# A helical minibinder against a Chryseobacterium CdiI immunity protein

The surface that this binder covered was mostly helical, with exposed tyrosines set among acidic and polar side chains and a short loop at one side. It belongs to a CdiI immunity protein domain-containing protein from Chryseobacterium, and the sequence used may be a single domain of it. Every structure and outcome here was computed, and none rests on a binding measurement.

Target sequence: METQITEVNRIIDTYLNFEFLSAIDEGQYKETVIEFFKNMDQLKARGLDKNDEFIRFINEIYYDRSEKFEEHPVYEERIQTVFSEITEYCSPPYFWTTPLEVYLKNKWGLLVNDDI

Starting binder, 75 residues: SREAEELAEELLERAAILMFLINRLGDREILREFKAVVIILMRYYNRKGDFEMIKHLFHTRQEGKKAYARVAAAQ

Modelled complex:
Amino acid sequence: METQITEVNRIIDTYLNFEFLSAIDEGQYKETVIEFFKNMDQLKARGLDKNDEFIRFINEIYYDRSEKFEEHPVYEERIQTVFSEITEYCSPPYFWTTPLEVYLKNKWGLLVNDDI
Amino acid sequence: SREAEELAEELLERAAILMFLINRLGDREILREFKAVVIILMRYYNRKGDFEMIKHLFHTRQEGKKAYARVAAAQ
Repeated sequence: METQITEVNRIIDTYLNFEFLSAIDEGQYKETVIEFFKNMDQLKARGLDKNDEFIRFINEIYYDRSEKFEEHPVYEERIQTVFSEITEYCSPPYFWTTPLEVYLKNKWGLLVNDDI
Repeated sequence: SREAEELAEELLERAAILMFLINRLGDREILREFKAVVIILMRYYNRKGDFEMIKHLFHTRQEGKKAYARVAAAQ
């Protein structure tokens, strides 16, 4: 059976890969944020939490991708913003302890099914 | 290891110097080195499991970017 970390990795590779995340415009980025957190929320509902193993895994991905940051400031900004939310290196509201729709509205100003 | 700890201490000192220079000069190349040094430190502390230091360094890196933006905008 596939581990939750493997599923997290797949979600990150799907929505937050360098080629996609660096190329999309702001409207597409907002839609991507919604879809990323919807997928993460499904894992949260199935017991994924912000434990030490998860934090270490996210941080390692961040460091592996940091070689792109020098020449790609839009990518750097986007990846660090999203990763700060799932590690809770951020201020409230927190993804891990807030219902998804409330979290997206209050942290990101985004509505599920919004056509931004 | 002791050698890795000494290197980390040297890099922490280097990061502090680079932060000072960012605030003085607002130089893109100094910011670039600062960000790279902080990432090396964050990776080191991630491997040690020192997550409080990682949180601190994450915010330190953000402060360097903010300092650069303020000084560069004033030029």

In the starting model, the binder's helix 2 lay along the target's R56, N59, Y62, Y63 and S66. Its helix 3 ran from the target's D52 and I55, past Y89 in the loop, to S84, Q80 and the acidic pair E76 and E77. All swaps were in the binder, and each candidate was built on, and compared with, the best design so far.

## Helix 3 and its flanks

The first candidate carried I54A, in helix 3, and ranked far better. The isoleucine had rested against the target's Y89, whereas alanine only grazed target N59, Y63 and Y89. Binder N46 settled against target N59 and gave up a hydrogen bond to E60. A branched side chain may have crowded this spot, so that trimming it let the helices seat more comfortably. I54A was carried forward.

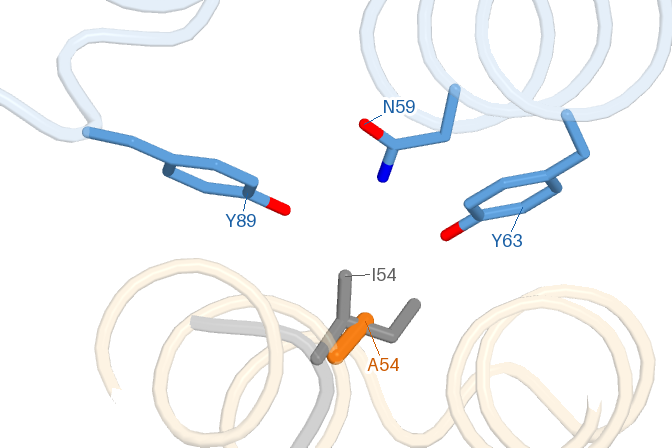
I54A beside target N59, Y63 and Y89, with the old side chain in gray, the new one in orange and target residues in blue. Only one of the repeated predictions is pictured each time, with dashes for its possible hydrogen bonds; the text follows the consensus of the predictions, so the two can differ.

R47Q, Q62H and K65H together ranked worse. In helix 2, position 47 kept its backbone hydrogen bond to target R56 but lost its salt bridge to E60. In helix 3, H62 still hydrogen-bonded to target Q80, while H65 scarcely reached E76, where lysine had paired with both E76 and E77 and bonded to Q80. Removing positive charges from an acidic surface was a plausible cost, though the swaps could not be separated.

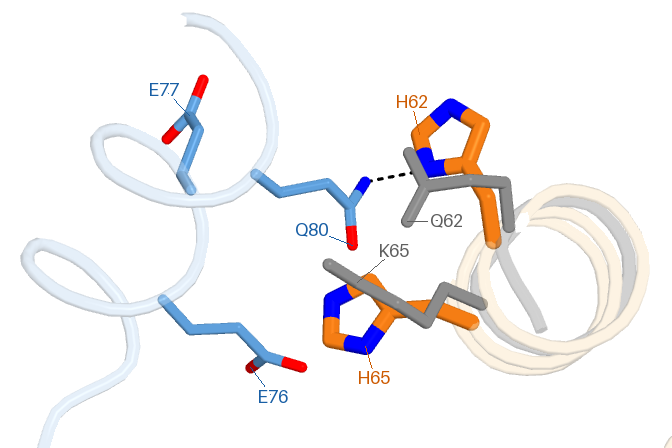
K65H and Q62H with target E76, E77 and Q80.

A candidate combining K35I, F51I and K55R ranked far worse. Isoleucine at 35, in helix 2, could not replace the lysine's salt bridge to target E76. In helix 3, I51 still met target D52, I55 and R56, and R55 still lay on Y89. However, binder I39 and F58 both came away from target Y62, suggesting a wider loosening of the fit.

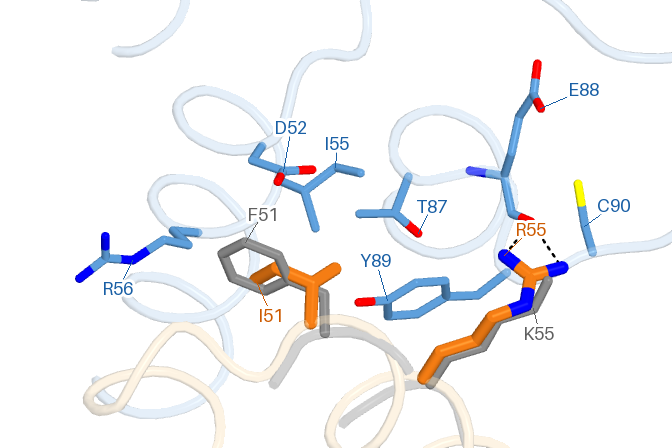
F51I and K55R near target D52, I55, R56 and Y89.

Swapping two helix 3 residues, F58Q and R61A, gave a candidate that ranked worse. The phenylalanine had spanned target Y62, Q80, S84 and Y89, and glutamine kept only Y89. Alanine at 61 lost the arginine's hydrogen bond to target Y62 and its salt bridge to E76. A flexible amide was probably a poor substitute for a ring between tyrosines, but either swap could have contributed.

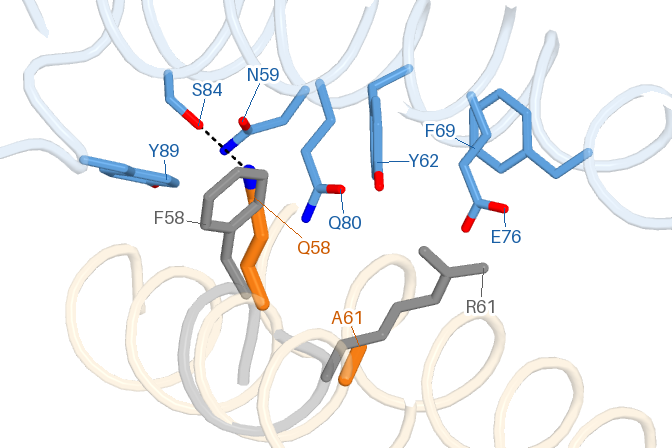
F58Q and R61A among target Y62, E76, Q80, S84 and Y89.

F58A with Q62S was predicted to be very damaging. No reliable binding pose emerged, so the new contacts could not be read. Alanine removed the ring that had reached from target Y62 to Y89, and serine shortened the side chain that had bonded to Q80. An emptied space at 58 was a reasonable suspect.

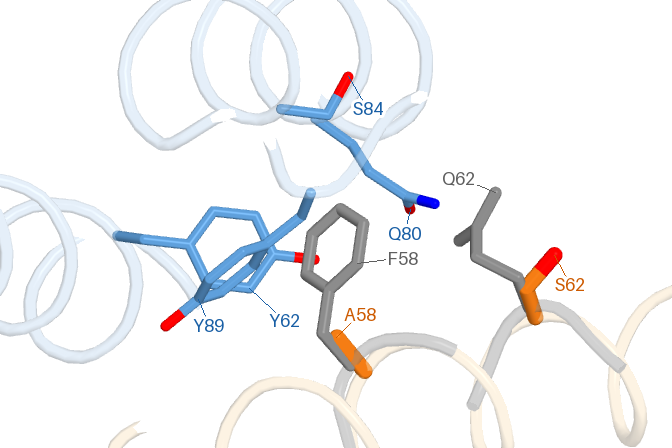
F58A and Q62S with target Y62, Q80, S84 and Y89.

## Helix 2 and the polar rim

The next candidate, N46Y with Q62F and K65E, ranked far worse and could not be placed on the target with confidence. Binder N46, in helix 2, had fitted against target R56, N59 and Y63, hydrogen-bonding to the R56 backbone and to N59. Tyrosine may have been too bulky there. In addition, phenylalanine at 62 had no polar group for target Q80, and glutamate at 65 brought negative charge to the site facing E76 and E77.

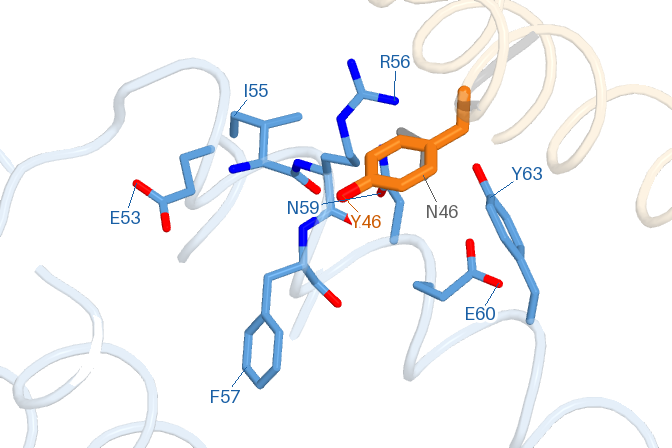
N46Y, laid onto the earlier design's pose, near target R56, N59, E60 and Y63.

On its own, I39R was predicted to be tolerated, leaving the ranking about level. The helix 2 isoleucine had lain against target Y62 and S66. Arginine instead ran along Y63, S66 and E67 and formed a salt bridge with E70, while binder M42 lost touch with target Y62. New charge pairing seemed to offset lost nonpolar packing, and the swap was not kept.

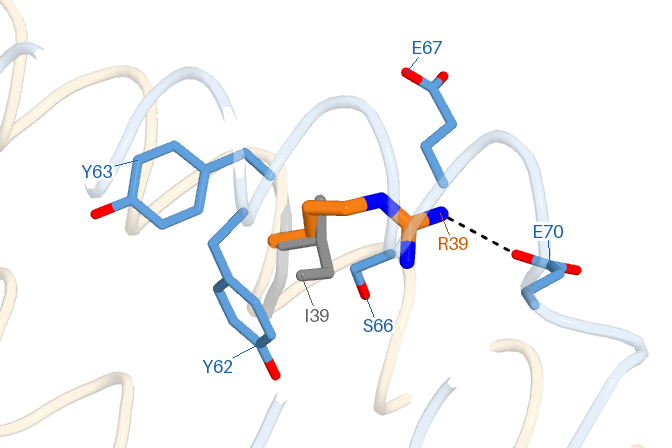
I39R with target Y62, Y63, S66, E67 and E70.

Q62T, also tested alone, made no appreciable difference to the ranking. Threonine preserved the hydrogen bond to target Q80 without lying against it as glutamine had, so that extra packing appeared to be worth little. The best design so far retained Q62.

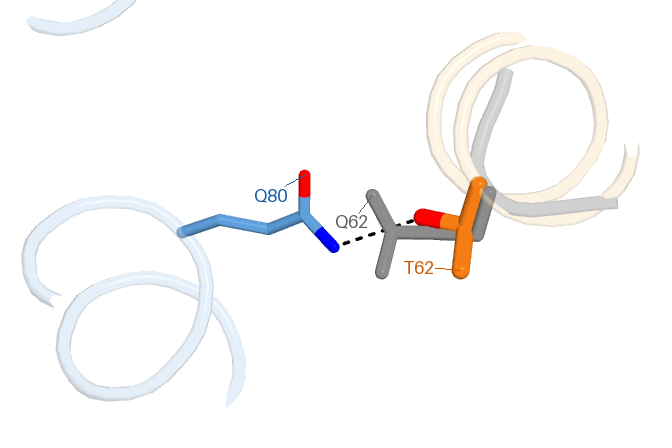
Q62T beside target Q80.

Pairing F51R with K65E was predicted to be damaging. The phenylalanine, early in helix 3, had covered target D52, I55 and R56. Arginine gained a salt bridge to D52 but left the other two. Binder E65 sat close to the like charge of target E76, and the hydrogen bonds from binder positions 62 and 65 to Q80 disappeared. Lost packing and charge repulsion were both credible causes.

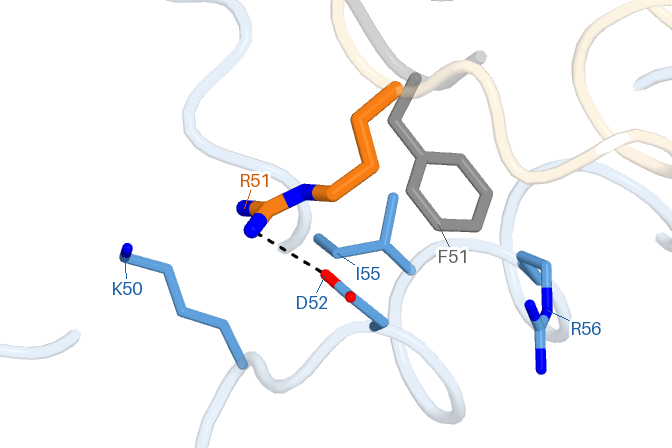
F51R near target D52, I55 and R56.

R43G, N46Q and A54V, made together, ranked far worse. Glycine at 43, in helix 2, gave up the arginine's salt bridge to target D64 and nearly all contact with Y63; glycine also tends to destabilize helices. Q46 still bonded to target N59 and the R56 backbone but no longer lay on Y63, and binder R47 lost its bonds to the target. V54 barely brushed the surface, though it restored branching where trimming had helped.

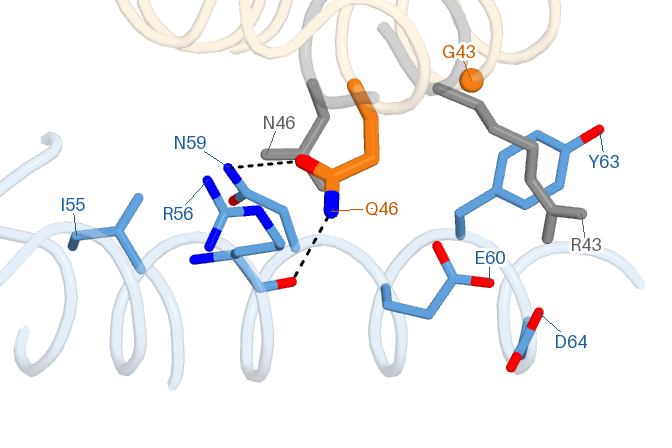
N46Q and R43G with target R56, N59, E60, Y63 and D64.

## The tyrosine-facing sides of helices 2 and 3

Three tyrosines in helix 3, F51Y, R61Y and Q62Y, were predicted to be tolerated, with the ranking essentially unchanged. Binder Y51 covered target D52, I55 and R56 just as phenylalanine had. Binder Y61 replaced the salt bridge to target E76 with a hydrogen bond and leaned on Q80, while the new tyrosine at 62 only skimmed E77 and Q80. These positions evidently had room for rings, but none of the swaps was adopted.

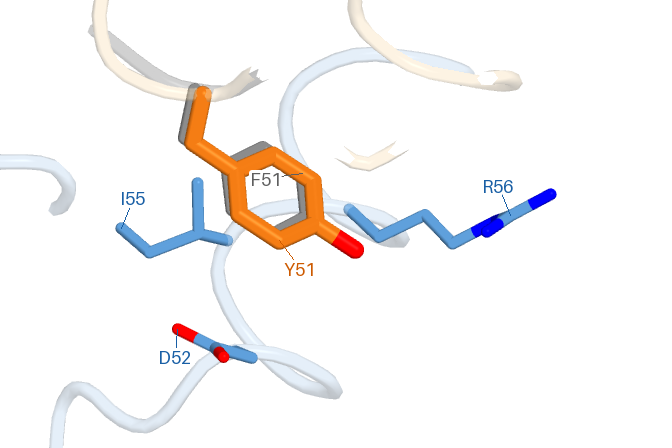
F51Y against target D52, I55 and R56.

The candidate with F58L and K65R ranked far worse and yielded no trustworthy pose. Arginine preserved the positive charge that had faced target E76 and E77, whereas leucine lacked the flat ring that had reached Y62, Q80, S84 and Y89. That pointed toward position 58, without ruling out a poor fit for arginine.

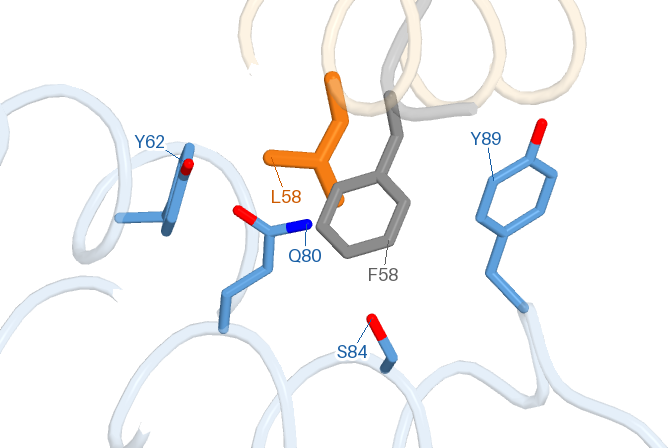
F58L with target Y62, Q80, S84 and Y89.

R61L alone ranked about level with the best design so far and was set aside. Leucine rested on target Y62 in place of the arginine's hydrogen bond, and the salt bridge from position 61 to E76 vanished. Binder K65 also lost its pairing with target E77. Neither of these salt bridges therefore seemed essential.

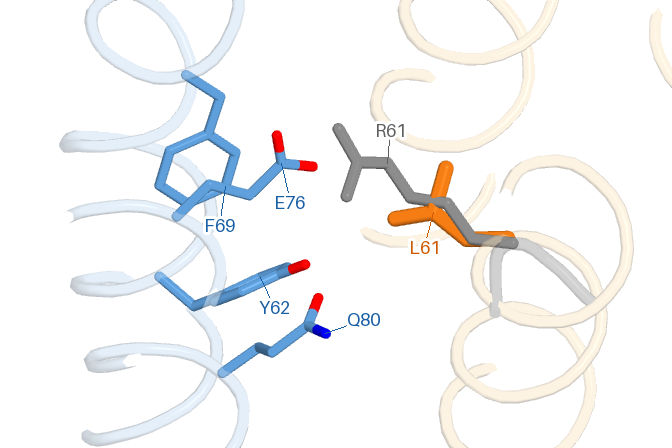
R61L near target Y62, F69, E76 and Q80.

I39K, R47T and G49P were predicted to be severely damaging as a set, and the binder's placement became uncertain. Since arginine had been tolerated at 39, positive charge there was an unlikely explanation. Threonine could not be expected to reach target E60 as R47 had, and proline may have distorted the binder loop between helices 2 and 3, next to target R56.

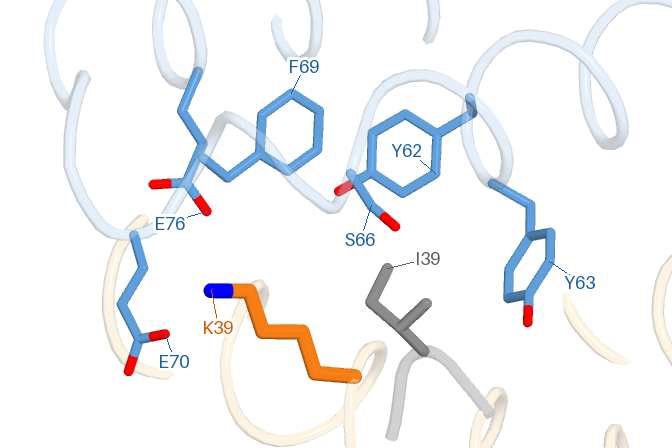
I39K near target Y62, Y63, S66 and E70.

With M42R, H59Q and Q62N, the candidate ranked far worse. The helix 2 methionine had lain across target Y62 and Y63; arginine kept Y62 and bonded to N59 but left Y63. Binder Q59 lost the histidine's contact with target Y89, while N62 still bonded to Q80. Binder I39 and F58 also slipped off target Y62, perhaps because a charged group sat poorly among the rings.

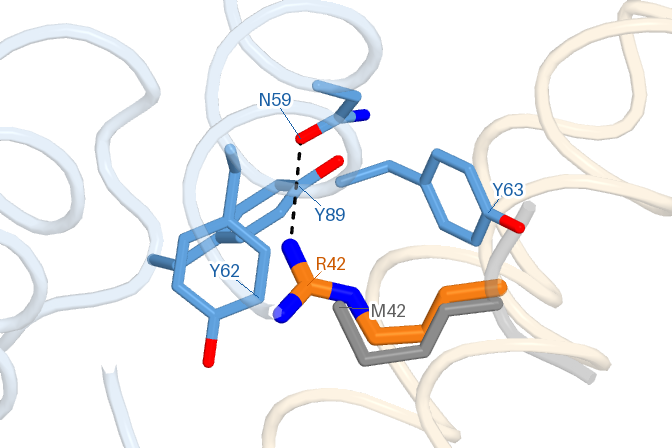
M42R among target N59, Y62, Y63 and Y89.

Another helix 3 combination, K55M, F58L and H59L, also ranked far worse. Methionine stayed on target Y89, as lysine had, but L58 touched only Y62 and L59 made no lasting contact. Binder K35 lost its salt bridge to target E76 as well. Nonpolar character alone apparently could not stand in for the reach of the two rings.

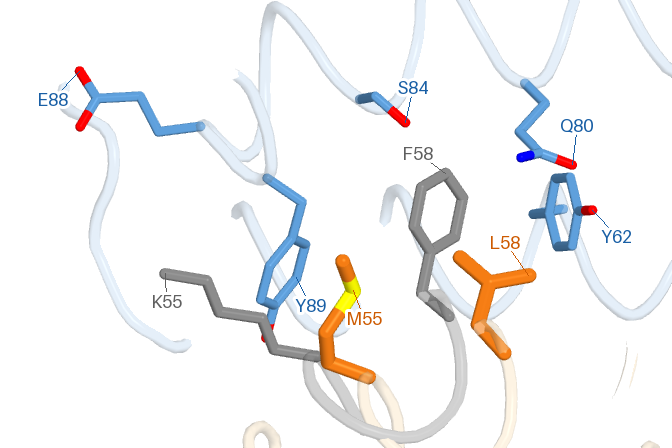
F58L and K55M with target Y62, Q80, S84 and Y89.

## Helix 1 and the central contacts

A15L with I17V was predicted to be advantageous. Both positions lay in helix 1, and neither made steady contact with the target before or after, so contacts did not explain the gain. A change in the binder's own packing was one possibility. Both swaps joined I54A in the best design so far.

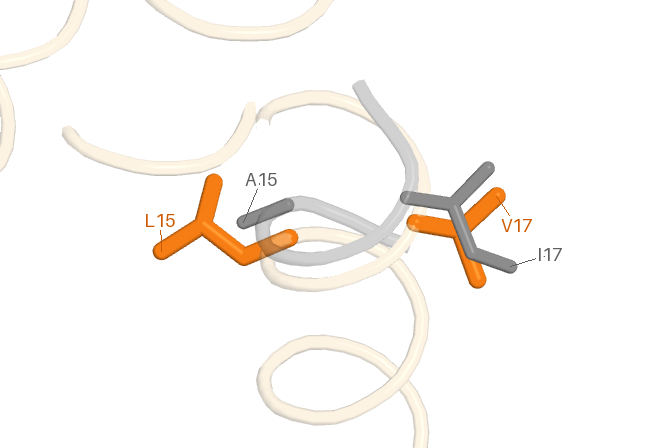
A15L and I17V, with no target residue close enough to be drawn.

Built on that design, R43H, F58W and R61N ranked better, and all three were carried forward. Binder W58 reached the same target residues as phenylalanine, Y62, Q80, S84 and Y89, with a broader ring. H43 stayed on target Y63 but gave up salt bridges to E60 and D64, and N61 barely met Y62 and Q80. Binder M42 and N46 also left target Y63. Fuller packing by tryptophan may have outweighed these losses, although no candidate isolated it.

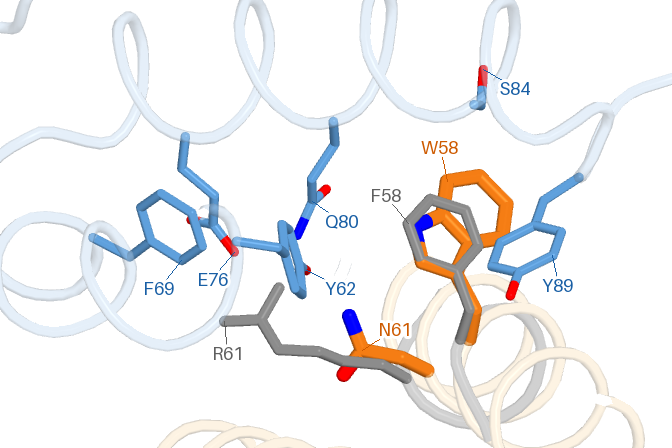
F58W and R61N among target Y62, E76, Q80, S84 and Y89.

M42F, N46Q and K65Y ranked far worse. Binder F42 kept target Y62 and added N59. Q46 gained a hydrogen bond to target E60 but lost those the asparagine had made to N59 and the R56 backbone, and Y65 lost the lysine's bond to Q80. The longer amide at 46 may have fitted less well, though the three effects remained entangled.

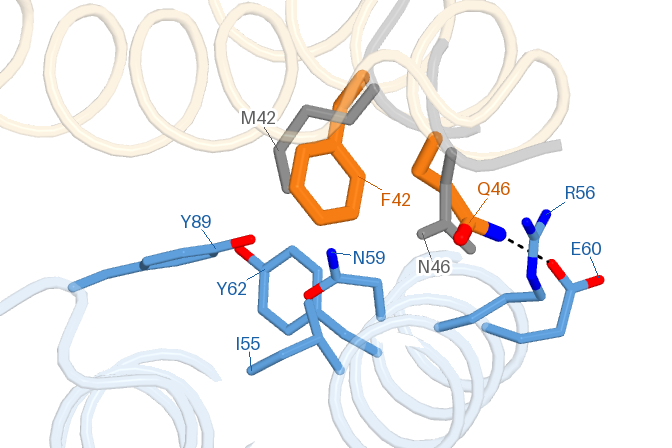
N46Q and M42F with target R56, N59, E60 and Y62.

## The whole interface and what the target wants

The best design overall carried A15L, I17V, R43H, I54A, F58W and R61N. It ranked far better than the starting binder, and its interface was predicted with confidence.

Final binder: SREAEELAEELLERLAVLMFLINRLGDREILREFKAVVIILMHYYNRKGDFEMAKHLWHTNQEGKKAYARVAAAQ

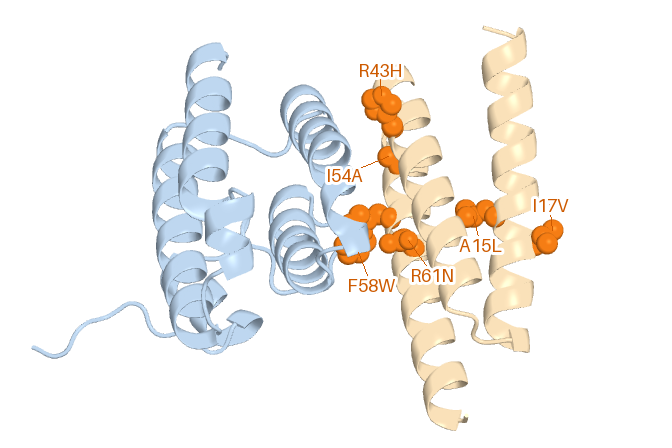
The final complex, with the target in pale blue, the binder in pale orange and side chains that differ from the start as orange spheres.

The predictions favored a large aromatic residue at binder position 58, spanning target Y62, Q80, S84 and Y89, and a small one at 54, the only position where a lone swap brought a gain. They also favored phenylalanine or tyrosine at 51 over target D52, I55 and R56, and asparagine at 46 for hydrogen bonds to N59 and the R56 backbone. Binder I39, M42 and H43 covered the target's Y62 and Y63, while K55 and H59 covered Y89. Much of this evidence came from combined swaps and was correspondingly less certain.

Around the rim, the favored design kept binder R32 paired with target E70, K35 with E76, R47 bonded through backbone to R56, and K65 bonded to Q80. Binder positions 39, 61 and 62 accepted different side chains, and several salt bridges appeared dispensable. The predictions argued against smaller or non-aromatic residues at 58, more bulk at 46 or 54, arginine at 42 or 51, and negative charge at 65 facing the target's E76 and E77.